# Reading a minibinder interface on pyridoxamine 5'-phosphate oxidase

A tryptophan sits in a loop of this Actinomycetes pyridoxamine 5'-phosphate oxidase, offering its broad ring to a binder. The site around it mixes small nonpolar side chains, charged groups and exposed backbone.

Target sequence: MPPLQAAVLDRLAGERNVWLCTVRPDGSPHVAPVWFVFRQGSWWFGADGGSVKVRNLERYSRVSLALEDGRLPVVAEGDAVLRRGPYPQEITDAFAAKYDGWDVSAPHRPGGDRVLVEVAVRRWLLAGAAQ

The binder has 85 residues and meets the site mainly through its second and third helices.

Starting design: NPELRRRGRALVVALRALLRELEKGPIPPEELQRKAARWRRLRAEGQRLGPEGVSREGQSLLEQVDDRMDQLFNENYERAARAAR

Backbone model:
Amino acid sequence: MPPLQAAVLDRLAGERNVWLCTVRPDGSPHVAPVWFVFRQGSWWFGADGGSVKVRNLERYSRVSLALEDGRLPVVAEGDAVLRRGPYPQEITDAFAAKYDGWDVSAPHRPGGDRVLVEVAVRRWLLAGAAQ
Amino acid sequence: NPELRRRGRALVVALRALLRELEKGPIPPEELQRKAARWRRLRAEGQRLGPEGVSREGQSLLEQVDDRMDQLFNENYERAARAAR
Repeated sequence: MPPLQAAVLDRLAGERNVWLCTVRPDGSPHVAPVWFVFRQGSWWFGADGGSVKVRNLERYSRVSLALEDGRLPVVAEGDAVLRRGPYPQEITDAFAAKYDGWDVSAPHRPGGDRVLVEVAVRRWLLAGAAQ
Repeated sequence: NPELRRRGRALVVALRALLRELEKGPIPPEELQRKAARWRRLRAEGQRLGPEGVSREGQSLLEQVDDRMDQLFNENYERAARAAR
């Protein structure tokens, strides 16, 4: 399998949102945008431990991820792994670098629960092939 | 169970009200924290009611508020980061 092109890596580094698709208990899709980094061959994002997306992923790990520009698709399909701590320092550092010092591990409220999600990619769907 | 259905309907009303507030545009950080506390209480009530007590509309609203809260916290972080420069 060929390595990702530099243009794709640049978009992964620079684009701030990815659309995350998870599966609800009834089998229907849920789609929501999240902040992310791509590191170590995986997508990473943080979420509130009580959120819909985390509850969906606790039940069923398959996800799809798509960047925002459908004319130049970057789409990945993969499996999520949930971590409630400790978080890998390299990953928290990558979030801080991309999002102006943002601490991906910090809950929205004091004492809240935060989950770091790693998505290992099974398949890529990239621009120039699917149009 | 009539009591379960009554609580589920009240949850829908409260979630609609909160979602309308969240859609009105930028929300200052202190106000967003108060709305997040309200959200957490409503989410906890939804959990207590379980799937038997939460209607399809109630579940949809729980999801919409959850998604909107994430967006608003991110937007506030970006706004604060820009202002600090």

All structures and outcomes here come from computation, and none is measured. Each candidate edits the running best, initially the starting design. Residues belong to the binder unless marked as the target's.

## Candidate 1

What happens with lysine in place of Arg43 and tyrosine in place of Asn74? On helix 2, Arg43 forms a salt bridge with target Asp48 and touches target Gly50. On helix 3, Asn74 rests against target Trp35.

Result: Predicted binding is far weaker, and both edits are dropped. The model cannot place this binder reliably, so contacts offer no explanation.

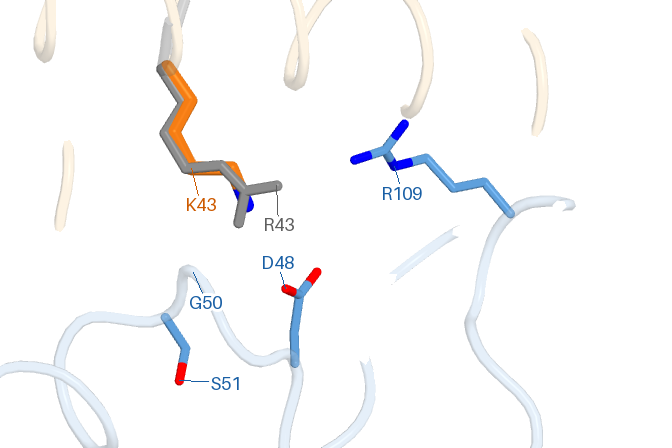
Lysine in place of Arg43, overlaid on the earlier pose near target Asp48 and Gly50, with the old side chain gray, the new one orange and target residues blue. Here and below, any dashes link polar atoms that lie close in one sampled model; the discussion ignores those that don't recur across predictions.

## Candidate 2

How does glycine in place of Gln33 fare? This helix 2 glutamine hydrogen-bonds to the backbone of target His108.

Result: The predicted effect is negative. Glycine makes no lasting contact, and the missing hydrogen bond is a likely cause.

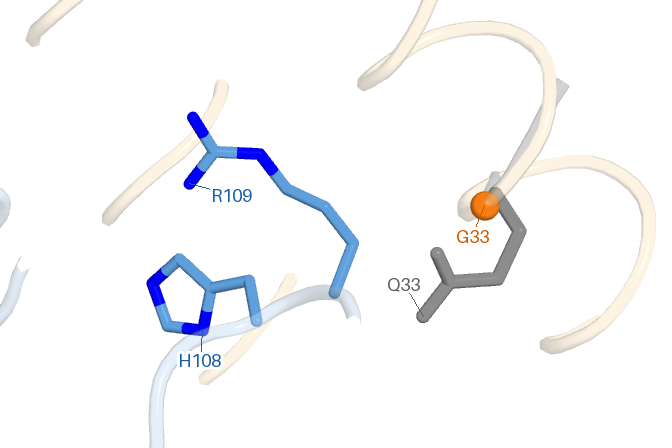
Glycine in place of Gln33, near target His108 and Arg109.

## Candidate 3

What about lysine in place of Gln33, facing that same backbone at target His108?

Result: This candidate comes out behind in the prediction, so Gln33 stays. Lysine finds no stable partner, suggesting that length alone cannot replace the glutamine amide.

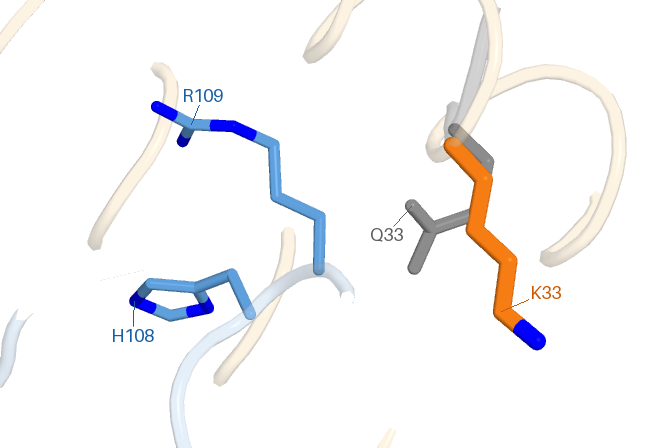
Lysine in place of Gln33, near target His108 and Arg109.

## Candidate 4

What follows from histidine in place of Asp67 and methionine in place of Asn74? Along helix 3, Asp67 hydrogen-bonds to target His30, while Asn74 touches target Trp35.

Result: The pair is predicted to be very harmful. No trustworthy bound arrangement emerges, and this comparison alone cannot separate the edits.

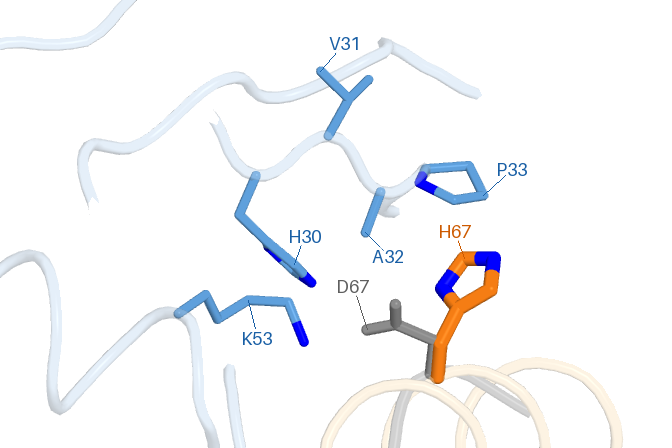
Histidine in place of Asp67, overlaid on the earlier pose near target His30, Ala32 and Lys53.

## Candidate 5

How does the binder respond to phenylalanine in place of Trp39 and histidine in place of Tyr77? Trp39, on helix 2, has no regular target partner. Tyr77, on helix 3, lies against target Trp35, Asp100 and Trp102, hydrogen-bonding to the backbone of the last two.

Result: Predicted binding is stronger, and both edits enter the running best. His77 still touches both tryptophans and bonds to the backbone of target Tyr99 and Asp100. Phe39 makes no lasting contact, though it could act through the binder's own packing. Either edit might be responsible.

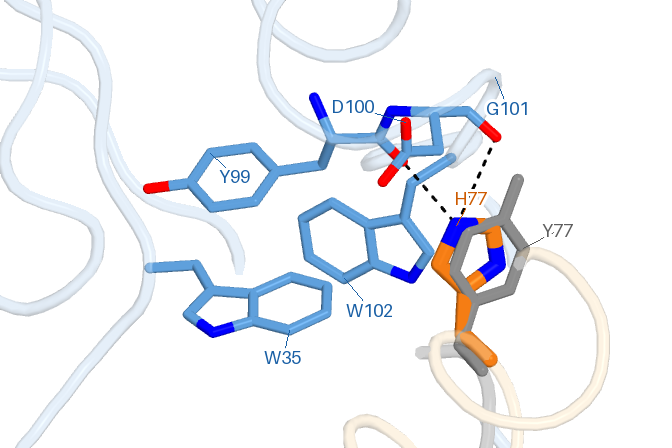
Histidine in place of Tyr77, among target Trp35, Tyr99, Asp100 and Trp102.

## Candidate 6

What do tyrosine in place of Arg40 and isoleucine in place of Gln71 do? Arg40, on helix 2, lies against the similarly charged target Arg109. Gln71, on helix 3, has no persistent contact.

Result: The predicted effect is positive, and both edits carry forward. Tyr40 touches target Arg109 and hydrogen-bonds to target Asp48, while Ile71 meets target Pro33. Relief of charge repulsion and added nonpolar contact may both contribute, although Asp66 now sits near the negative target Asp48.

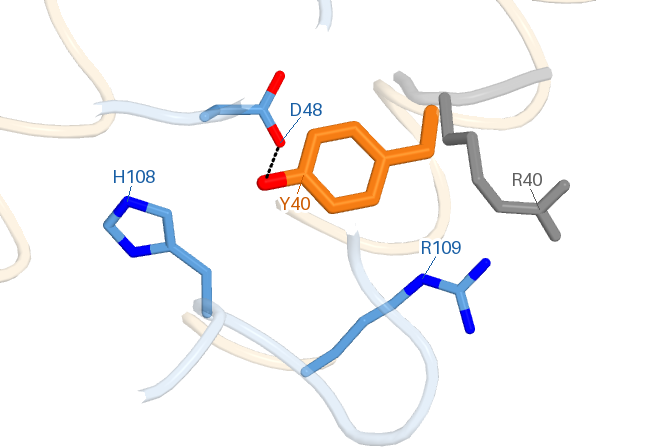
Tyrosine in place of Arg40, near target Asp48, His108 and Arg109.

## Candidate 7

What changes with glutamine in place of Tyr40, which contacts target Asp48 and Arg109?

Result: The edit is predicted to be harmless, but without a gain Tyr40 stays. Gln40 retains only the target Arg109 contact, and Asp70 loses a hydrogen bond to target His108. An uncharged side chain may matter more here than the ring itself.

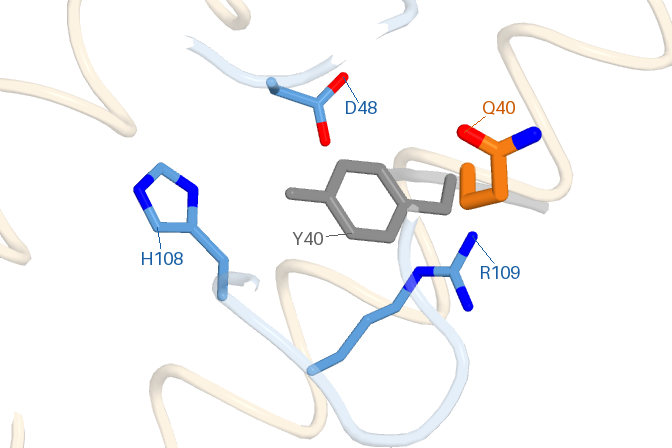
Glutamine in place of Tyr40, near target Asp48, His108 and Arg109.

## Candidate 8

How do isoleucine in place of Glu63 and alanine in place of Asp67 fare? Glu63, on helix 3, pairs with target Arg24 and touches target Val52. Asp67 bonds to target His30.

Result: The candidate comes out far behind in the prediction. Ile63 touches the same neighbors but cannot form a salt bridge, Ala67 loses contact, and Ile71 leaves target Pro33. The lost charge pair and reduced packing are both plausible causes.

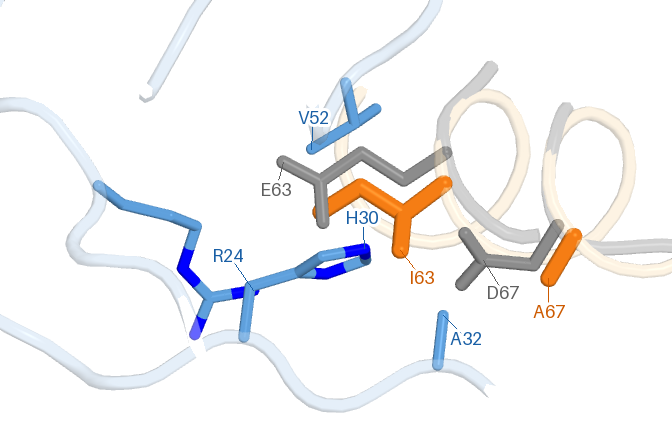
Isoleucine in place of Glu63 and alanine in place of Asp67, with target Arg24, His30, Ala32 and Val52.

## Candidate 9

What comes of tyrosine in place of Asn74 and lysine in place of Ala81? These helix 3 residues touch target Trp35 and Asp100, respectively.

Result: Predicted binding is about the same, and neither edit is kept. Tyr74 spreads across target Val34, Trp35 and Trp102, bonding to the target Trp35 backbone. Lys81 bonds to the backbone of target Asp100, but Arg85 loses its salt bridge to that residue. Gains and losses may cancel.

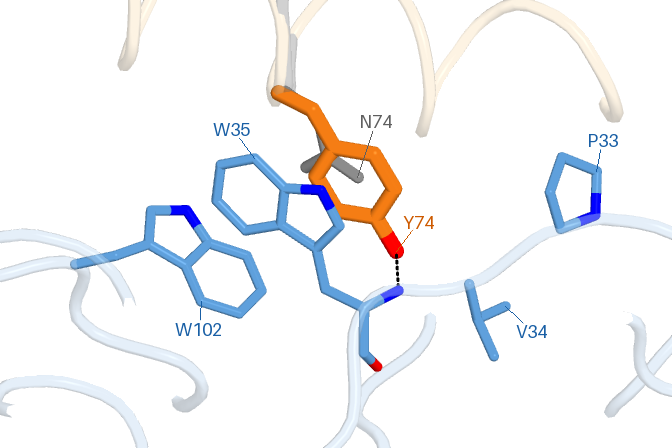
Tyrosine in place of Asn74, beside target Val34, Trp35 and Trp102.

## Candidate 10

What happens with tyrosine in place of His77, restoring the starting residue? The histidine touches target Trp35 and Trp102 and bonds to nearby loop backbone.

Result: The predicted effect is neutral, and His77 stays. Tyrosine recovers its earlier contacts, so either polar ring seems suitable. This hints that Phe39 contributed in candidate 5, though the surrounding design has since changed.

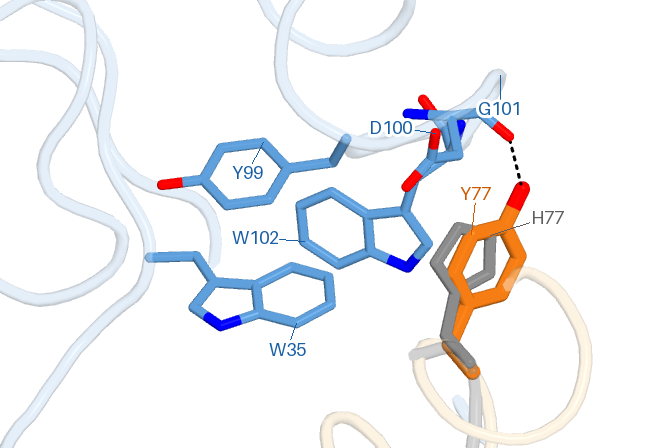
Tyrosine in place of His77, among target Trp35, Tyr99, Asp100 and Trp102.

## Candidate 11

Where do tryptophan in place of Glu63 and lysine in place of Ala81 lead? Glu63 pairs with target Arg24, and Ala81 touches target Asp100.

Result: Predicted binding is much weaker, and the binder's placement becomes uncertain. Since Lys81 is tolerated in candidate 9, suspicion falls on Trp63, which adds bulk and removes a charge.

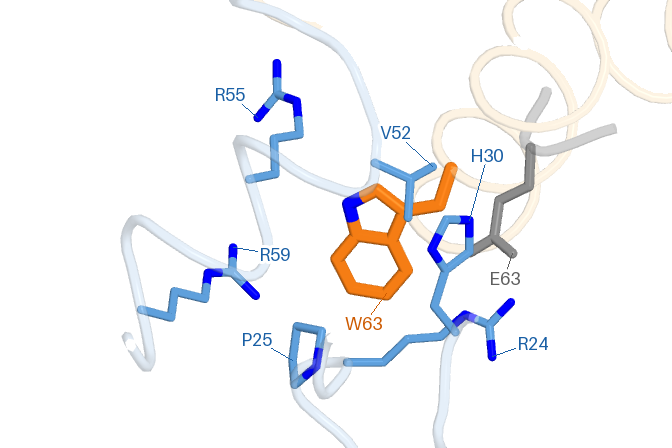
Tryptophan in place of Glu63, near target Arg24, His30, Val52 and Arg55.

## Candidate 12

What is the effect of isoleucine in place of Asp67, the hydrogen-bond partner of target His30?

Result: The edit is predicted to be helpful and joins the running best. Ile67 settles against target Ala32, and Asp66 no longer sits close to the like charge of target Asp48. Nonpolar contact with this target strand appears to be worth more than the hydrogen bond.

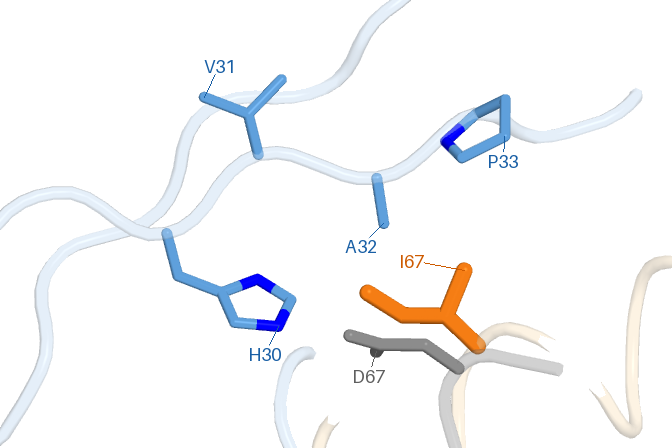
Isoleucine in place of Asp67, beside target His30, Val31, Ala32 and Pro33.

## Candidate 13

How does tyrosine in place of Phe73 compare? This helix 3 ring leans on target His108.

Result: The candidate comes out level in the prediction, so Phe73 stays. Tyrosine keeps the contact and adds a hydrogen bond to the target His108 backbone, while Tyr40 loses packing against target Asp48. The new bond may merely repay the cost of taking a hydroxyl out of water.

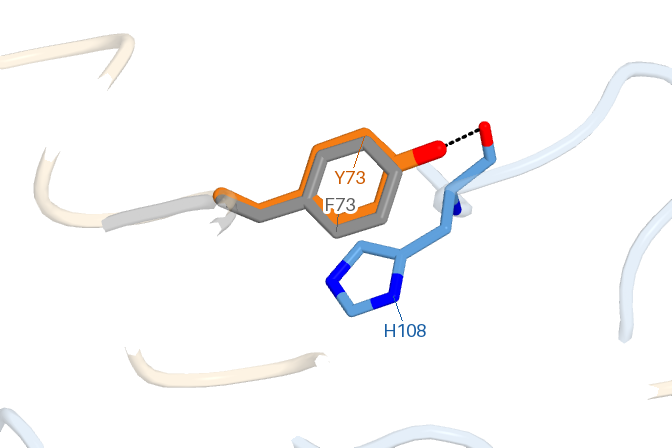
Tyrosine in place of Phe73, beside target His108.

## Candidate 14

What about valine in place of Asp66 and leucine in place of Glu78, both on helix 3? Asp66 touches target Ser51 and Val52, bonding to the latter's backbone. Glu78 pairs with target Arg16 and touches target Trp35.

Result: The predicted effect is strongly negative. Val66 only grazes target Asp48, Leu78 keeps both neighbors without the salt bridge, and Tyr40 loses a hydrogen bond to target His108. Losing the backbone bond at position 66 may be costly, but neither edit is tested alone.

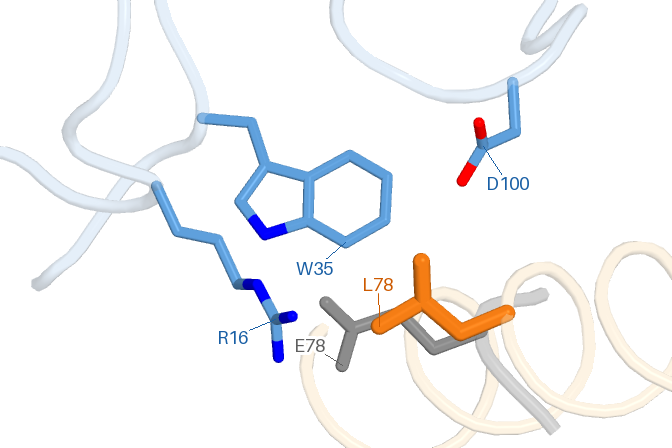
Leucine in place of Glu78, near target Arg16, Trp35 and Asp100.

## Candidate 15

What does arginine in place of Gln64 do? This helix 3 glutamine has no consistent target contact.

Result: Predicted binding is essentially unchanged, and Gln64 stays. Arginine also finds no partner, which probably explains the indifference.

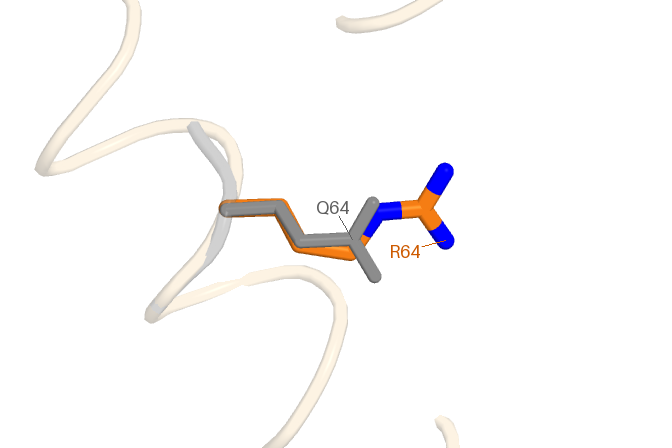
Arginine in place of Gln64, with no target residue near enough to draw.

## Candidate 16

How do tyrosine in place of Ile71 and leucine in place of Asn74 perform? Ile71 now just brushes target Pro33, while Asn74 rests on target Trp35.

Result: The pair is predicted to be harmful. Tyr71 touches target Pro33 and hydrogen-bonds to target Asn17, and Leu74 reaches target Trp35 and Trp102. These added contacts do not explain the decline.

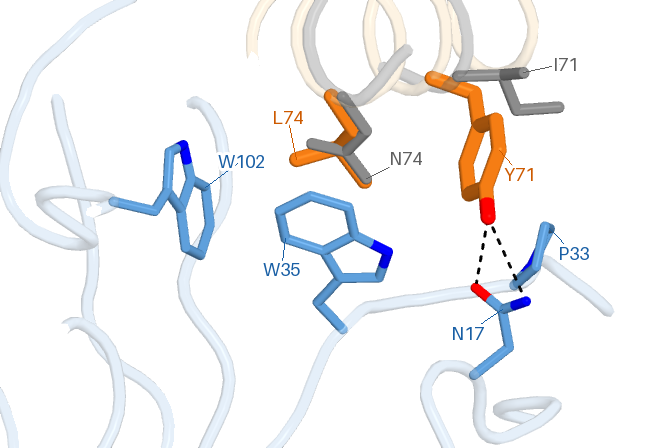
Tyrosine in place of Ile71 and leucine in place of Asn74, with target Asn17, Pro33, Trp35 and Trp102.

## Candidate 17

What follows from glutamate in place of Ala36 and serine in place of Arg43, both on helix 2? Ala36 has no stable contact. Arg43 pairs with target Asp48 and bonds to the backbone of target Gly50.

Result: This candidate comes out behind in the prediction. Glu36 pairs with target Arg109 and bonds to target His108, but approaches the negative target Asp48. Ser43 scarcely reaches target Arg55. Repulsion, the loss of arginine's contacts, or both may outweigh the gains.

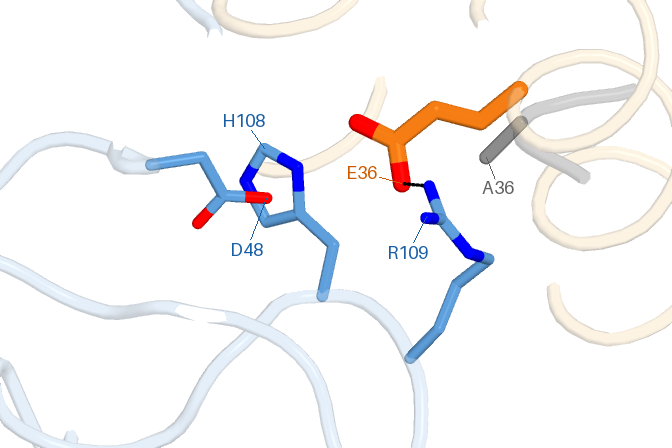
Glutamate in place of Ala36, near target Asp48, His108 and Arg109.

## Candidate 18

What happens with methionine in place of Asn74 alone, next to target Trp35?

Result: The edit is predicted to be harmless, and Asn74 stays. Methionine keeps the same contact. Its tolerance here points toward His67 as the likelier problem in candidate 4.

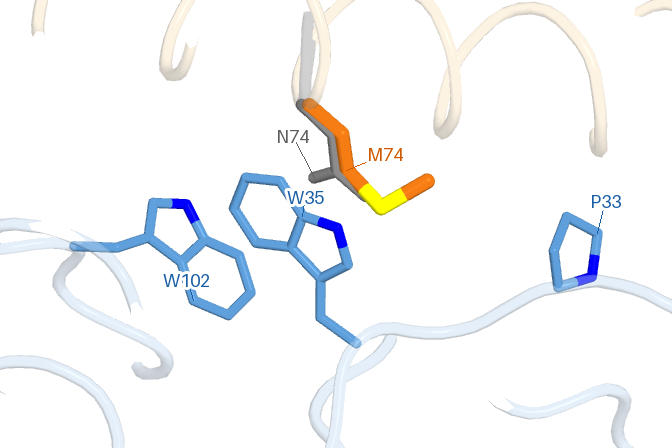
Methionine in place of Asn74, near target Pro33, Trp35 and Trp102.

## Candidate 19

How does methionine in place of Glu78 fare? The glutamate pairs with target Arg16 and lies against target Trp35.

Result: Predicted binding is about the same, and Glu78 stays. Methionine retains only the tryptophan contact, so the salt bridge seems dispensable. That makes Val66 the stronger suspect in candidate 14.

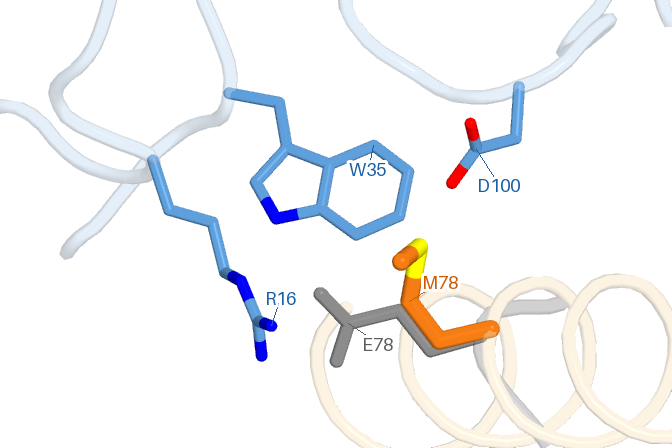
Methionine in place of Glu78, near target Arg16, Trp35 and Asp100.

## What the target asks of a binder

Candidate 12 is the overall best and comes out far ahead of the start in the prediction. It carries Phe39, Tyr40, Ile67, Ile71 and His77, and its interface is modelled with confidence.

Final design: NPELRRRGRALVVALRALLRELEKGPIPPEELQRKAARFYRLRAEGQRLGPEGVSREGQSLLEQVDIRMDILFNENHERAARAAR

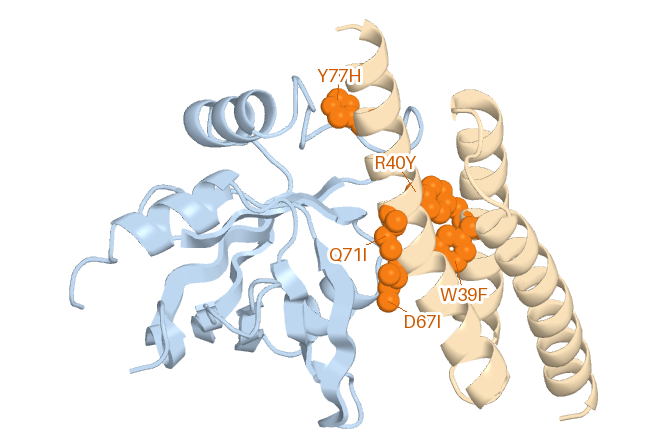
The whole final complex, with the target pale blue, the binder pale orange and side chains that differ from the start as orange spheres.

On helix 2, the predictions favor an uncharged residue at position 40 beside target Arg109, and arginine at 43 facing target Asp48. Glutamine at 33 is preferred to glycine or lysine in the starting design, although its contact is absent from the final interface.

On helix 3, they favor Glu63 opposite target Arg24, Asp66 at the backbone of target Val52, and nonpolar isoleucine at 67 against target Ala32. Ile67 is the only gain isolated by a single edit, whereas the case for Arg43, Glu63 and Asp66 rests on paired edits. Asp70 pairs with target Lys53 but is never varied.

Further along, phenylalanine or tyrosine at 73 suits target His108, and histidine or tyrosine at 77 suits target Trp35 and Trp102. Positions 74 and 78 flank target Trp35, and each tolerates methionine.

The predictions argue against giving up the charged side chains at 43, 63 and 66, and probably against histidine at 67 or a positive charge at 40. They also discourage adding bulk merely to gain contacts around 71 and 74, where a larger footprint brings no predicted benefit.